Student: The target is a WYL domain-containing protein from Sutterellaceae: MVSVLEDAIRSRRVVTFHYDGLPRIVEPFLIGTTTAGRPALRGFQTGGGSQSGRVPGWHLFSLDKIVGITMTPTTFSGVRDGYNPADKGMSAIGLHV

The starting binder is a nanobody: QVQLQESGGGLVQAGGSLRLSCAASGRDFSTTDMAWFRQTPGKEREFVAAIFGKLDITLYADSVKGRLTISRGNAKNTVSLQMNVLKPDDTAVYYCAAQDEESGRGYGYWGQGTQVTVSS

Backbone model:
């Protein structure tokens, strides 16, 4: 799963997955470790559902809750309002756009 | 206003096929994210299949992969769920849902559901 996310971030490809029982289509921008010590994806969710956040909108996805991730052939620009590559929600920042 | 109406449910023997349809009205849904969910009594509603927006990217639950296919219908503002090789575990009420972009809540529009019953 982490290798799929890393490949998608490097190639700027849109991913799909389930999260909290809802389908998500997401532009993956950054992976890191949250300030709570959990591996996570910072992504812009362009479609699907969410129980707690806005769609479209920025979301923080715990990697251990991502199910059935698939890299799509669709690319994204890697430019989006609200993106901060120095993500303050992360204590350690890994691969990012 | 916005309405979603499912059709095509019914009783079918295991191994059989059904085609569900969802007709949406009240605005243009031709590029809207849409999905099918299902629910059995006493269980939480579960995701079945989704079709995403203008690129028609699809996503399926693992339990239905390879057997169910979501597509946009030929009629304006429709989505279909082709259901093949049906199993008794597929018995449920199937709901069509559509993204409500104005509210920002994701799937904000829901149909009333259509019953699918798969006999063994």

Where do they meet?

Tutor: On target strands carrying T16 to H18, L22 to I25, T46 and G47, and loops including G48, G49, R54 to P56, T72 and T74. With the nanobody numbered sequentially, its F37, F47, A50, F52, L59 and Y107 gather around target P23, while its CDR3 reaches target V55. All structures and outcomes here come from computation, not experiment.

Student: The first round changes binder R105I, in CDR3. How does it rank against the start?

Tutor: The variant is predicted to bind more strongly and becomes the current lead. Both side chains only graze target S50 and V55, while binder F37 loses contact with target P23, and binder F52 with target R24. These contacts don't explain the gain.

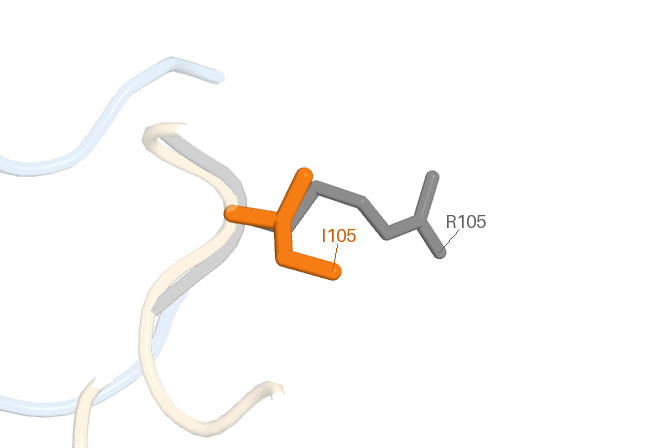
R105I, with no target residue near enough to draw; close-ups show old side chains in gray, new ones in orange and target residues in blue. In every panel, a dashed line is a polar contact in that particular model; the description keeps to bonds found in a majority of the models.

Student: With L55I in CDR2 and G104Y in CDR3, would it hold on more firmly?

Tutor: Yes, more firmly by prediction, and both carry forward. Binder I55 rests against target T74, which leucine only brushed. Y104 keeps glycine's backbone hydrogen bond to target V55 and adds packing against R54, V55 and P56, though binder L59 loses target T16. The ring plausibly covers loop surface that glycine left bare, but either change could be responsible.

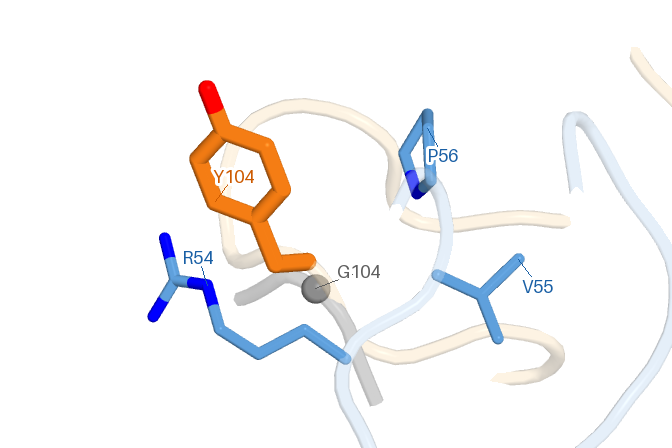
G104Y beside target R54, V55 and P56.

Student: Is binding preserved with G106S, in CDR3?

Tutor: No, predicted binding drops sharply, so the lead stands. Glycine barely meets target G48 and V55. Serine makes a backbone hydrogen bond with target S50, and binder D33 and F52 gain contacts around target G48. But three hydrogen bonds vanish: binder Y60 to target H18, binder Q99 to target T46, and binder Y104 to target V55. Glycine may allow a loop shape that serine disturbs.

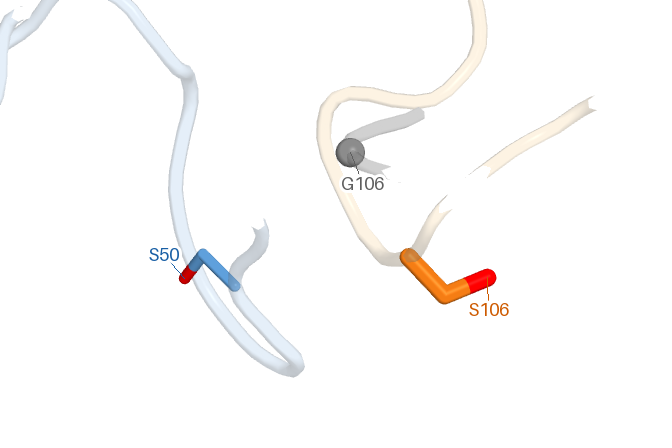
G106S near target S50, with the old binder laid onto the new pose.

Student: Do L59F in CDR2 and Y104F make a better binder?

Tutor: No, a far worse one by prediction. In the lead, L59 lies against target H18 and P23, and Y104 against the V55 loop. The variant has no reliable placement. A ring at 59 might crowd the strands, or the hydroxyl at 104 might matter; the pair can't tell us which.

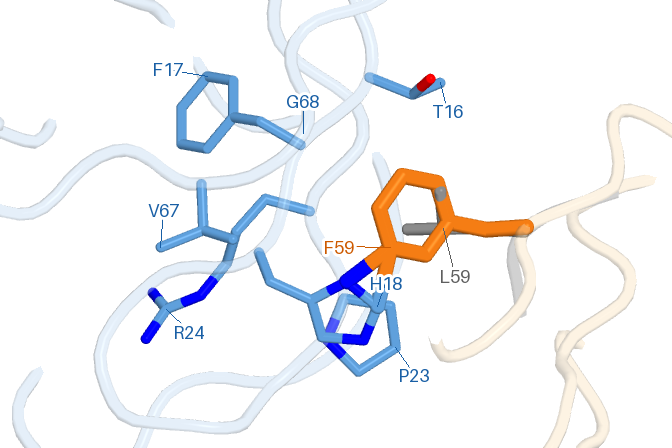
L59F among target T16, F17, H18, P23 and R24.

Student: Would Q99L, in CDR3, be preferred over the current lead?

Tutor: No, the lead is expected to bind much better. Glutamine hydrogen-bonds to the backbone of target T46. Leucine's side chain cannot, which may be why the variant finds no convincing position.

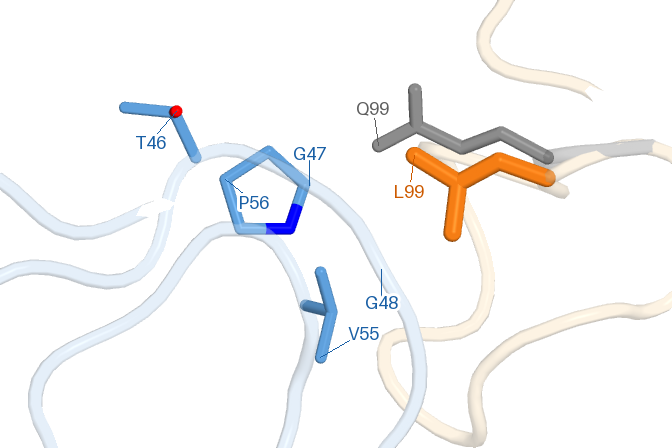
Q99L near target T46, G47 and G48, laid onto the earlier pose.

Student: What's the likely effect of I57L, in CDR2?

Tutor: Likely a large loss in predicted binding. Isoleucine sits against target T72; with leucine, the whole arrangement becomes uncertain. The two are equally large and similarly greasy, so branching next to the backbone may matter, for the contact or for the shape of CDR2.

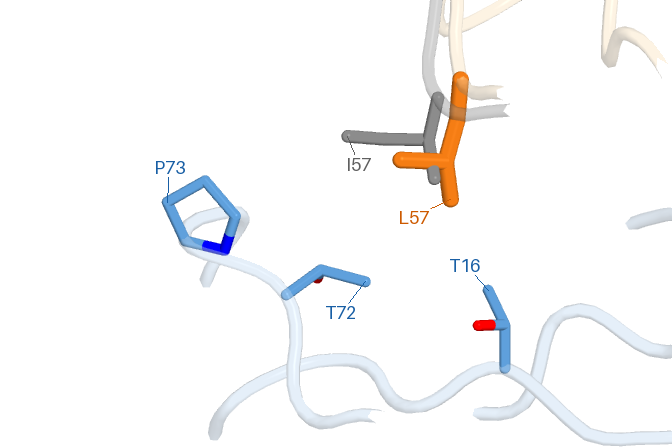
I57L beside target T16, T72 and P73.

Student: How does F52S in CDR2, with Y107N in CDR3, rank against the lead?

Tutor: The lead is predicted to bind far more strongly. F52 covers target T16, P23, R24 and I25, while Y107 lies over target P23, G48 and G49. Small polar side chains presumably can't replace those broad rings, and no dependable complex emerges. Their separate costs are unknown.

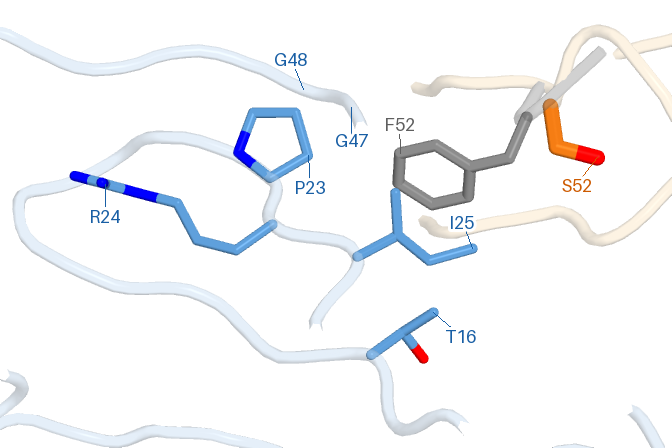
F52S near target T16, P23, R24 and I25, laid onto the earlier pose.

Student: Would S103Q, in CDR3, give a firmer hold?

Tutor: Yes, a firmer predicted hold, and this becomes the current lead. Neither serine nor glutamine touches the target consistently, but binder I105 gains a backbone hydrogen bond with target V55. The benefit may be indirect, through how CDR3 settles against that loop.

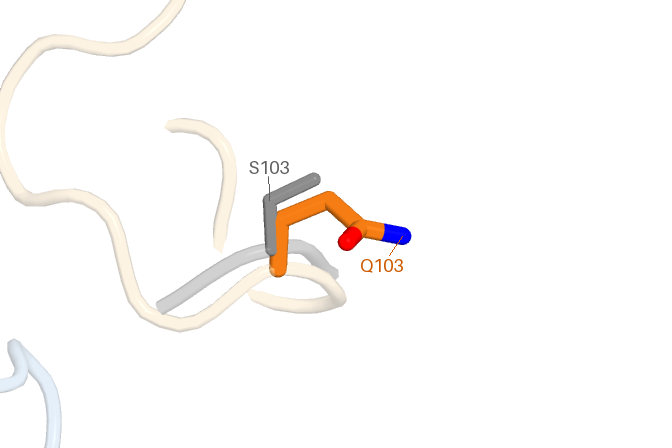
S103Q, with no target residue near enough to draw.

Student: Does binding survive F52L with I105E?

Tutor: No, it's greatly reduced in the prediction, with no trustworthy pose. In this lead, F52 presses on target T16 and I25, and I105 bonds to target V55 through its backbone. Leucine offers less surface than the ring. Glutamate could keep the backbone bond in principle, but adds a charge. Either might hurt.

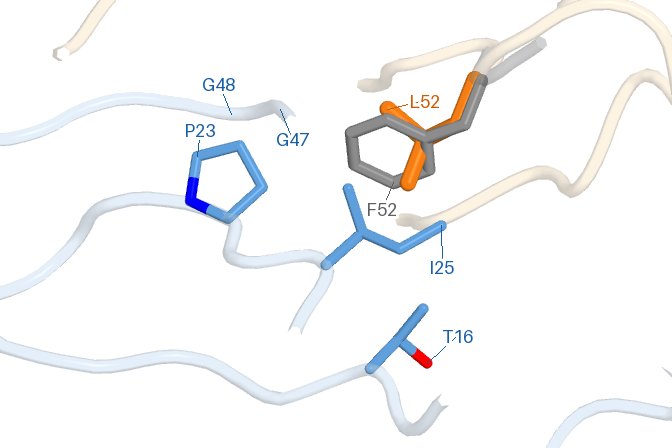
F52L near target T16, P23 and I25, laid onto the earlier pose.

Student: Does F52Y improve the binder?

Tutor: No, it is predicted to be much worse, and its placement is unresolved. Tyrosine keeps the ring that meets target T16 and I25 and adds only a hydroxyl. That suggests little room there, or no partner for a buried polar group.

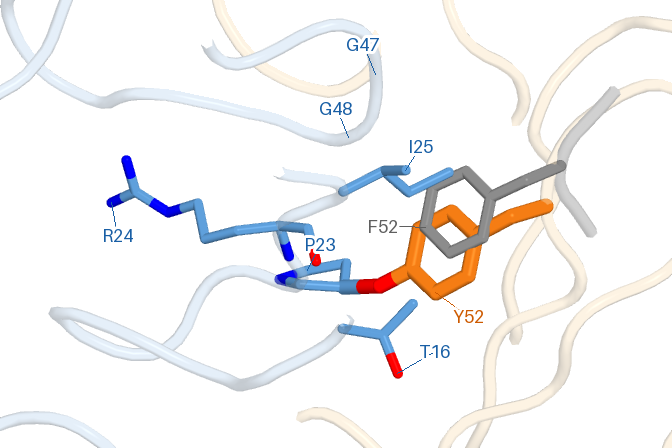
F52Y among target T16, P23, R24 and I25.

Student: Would Y104G with I105R, restoring both starting residues, be preferred?

Tutor: No, the lead has much better predicted binding. G104 keeps the backbone bond to target V55 but loses the packing on R54, V55 and P56. R105 merely skims target V55, without isoleucine's backbone bond. Both losses could contribute, consistent with the earlier gains at these positions.

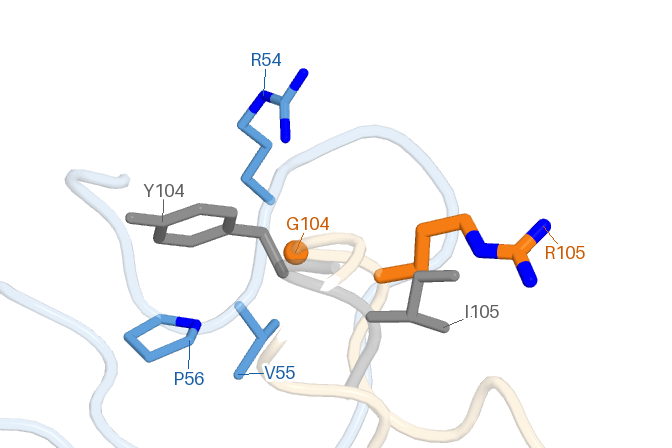
Y104G and I105R beside target R54, V55 and P56.

Student: What should we expect from A50I in CDR2 with Q99N?

Tutor: A large predicted loss, with no well-defined complex. Binder A50 fits against target P23, where isoleucine may be too bulky. Asparagine keeps the amide of Q99 but is one carbon shorter, and may not reach the backbone of target T46. Neither effect is isolated.

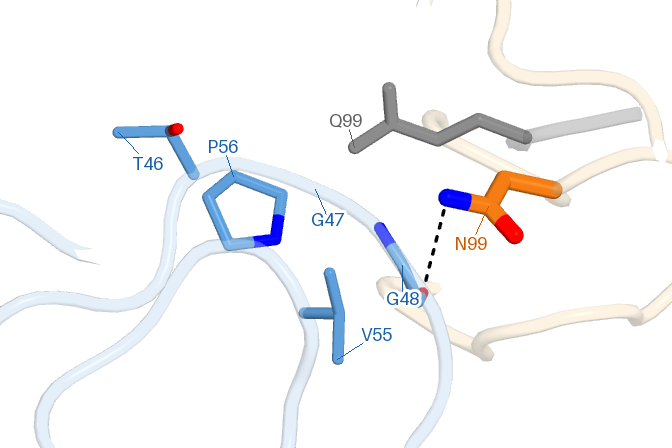
Q99N near target T46, G47 and G48.

Student: Which binds more strongly, the lead or D33K in CDR1 with Y104D?

Tutor: The lead, by a wide predicted margin; the variant can't be placed reliably. D33 lightly touches target I25 and T46 to G48, and lysine reverses its charge and lengthens it. Aspartate at 104 removes the ring lying on target R54 to P56. It might seem a partner for that arginine, but nothing here supports such a pairing.

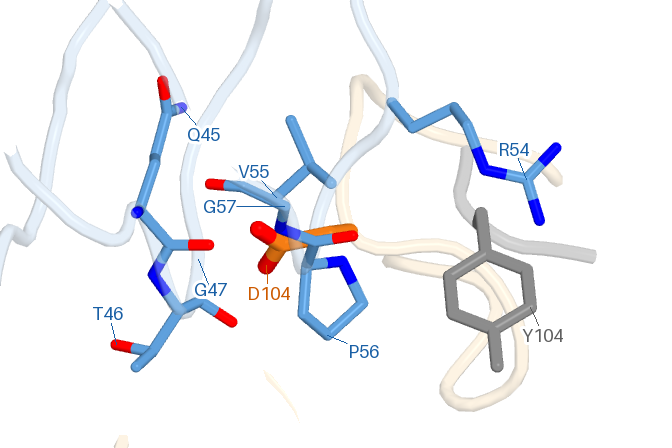
Y104D near target R54, V55 and P56, laid onto the earlier pose.

Student: Would F52V grip more firmly?

Tutor: No, far less firmly in the prediction, without a settled pose. Valine is hydrophobic but probably too short to span target T16 and I25. Together with the tyrosine result, this suggests a close fit to phenylalanine.

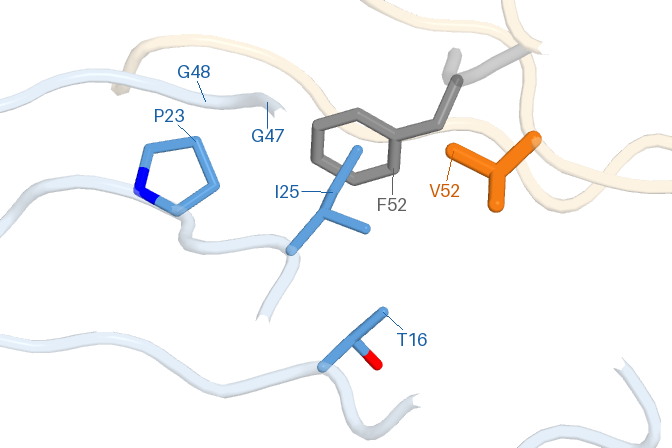
F52V among target T16, P23 and I25.

Student: Is binding preserved with G106S and Y107A?

Tutor: No, predicted binding falls steeply and the pose is uncertain. Alanine removes the ring covering target P23, G48 and G49. But G106S, beside target G48 and V55, was already very costly alone, so this says little about Y107 itself.

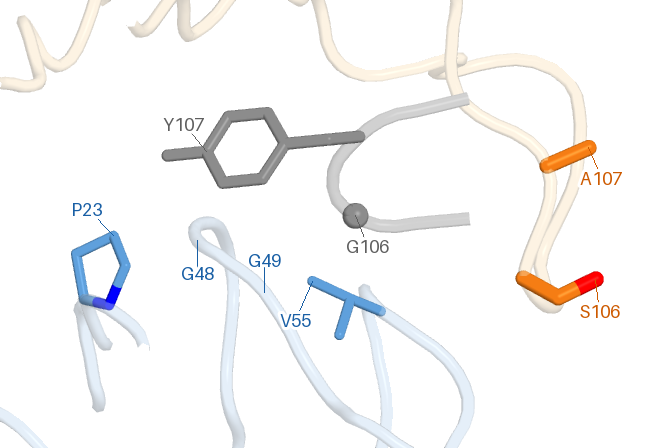
Y107A and G106S near target P23, G48, G49 and V55, laid onto the earlier pose.

Student: Does D33H make a better binder?

Tutor: No, a much worse one by prediction, with no credible placement. Aspartate's slight contacts with target I25 and T46 to G48 don't explain so large an effect. It does hydrogen-bond to the target G48 backbone in the starting design, so a small, negative side chain may suit this spot.

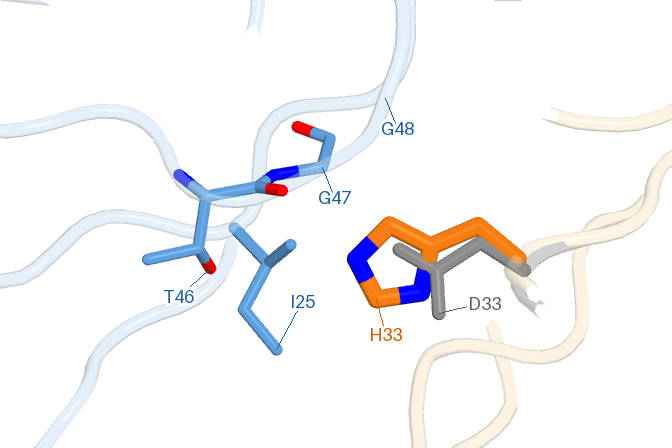
D33H near target I25, T46, G47 and G48, laid onto the earlier pose.

Student: Which design comes out best overall?

Tutor: The one carrying L55I, S103Q, G104Y and R105I. It is predicted to bind far better than the start, with a confidently modelled interface: QVQLQESGGGLVQAGGSLRLSCAASGRDFSTTDMAWFRQTPGKEREFVAAIFGKIDITLYADSVKGRLTISRGNAKNTVSLQMNVLKPDDTAVYYCAAQDEEQYIGYGYWGQGTQVTVSS

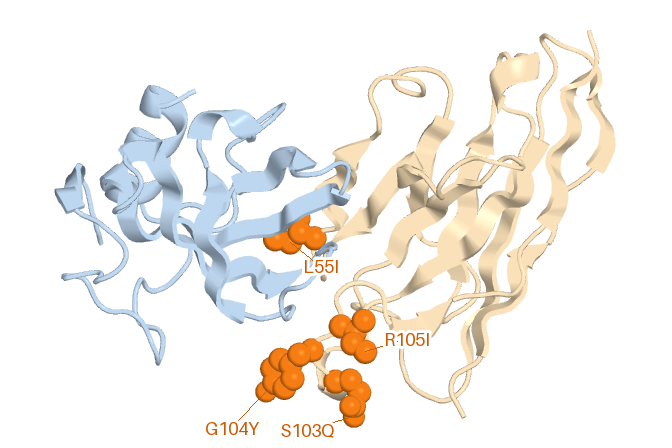
The final complex, with the target pale blue, the binder pale orange and changed side chains as orange spheres.

Student: So what does this target want from a binder?

Tutor: The predictions favor close hydrophobic packing over its strands. Binder F37 meets target L22, and binder F47, A50, L59 and Y107 surround target P23. Phenylalanine at 52 covers target T16 and I25, and isoleucine at 57 meets target T72.

They also favor hydrogen bonds: binder Y60's backbone to target H18, glutamine at 99 to the target T46 backbone, and the backbones of 104 and 105 to target V55. That target loop seems best served by tyrosine at 104 and isoleucine at 105, with glutamine at 103 and glycine at 106 perhaps shaping CDR3, and binder E101 resting on target P56.

They argue against tyrosine or valine at 52, leucine at 57 or 99, serine at 106 and histidine at 33. Extra bulk at 50 or 59, and losing tyrosine at 104 or 107, are also suspect, though those changes appear only in pairs.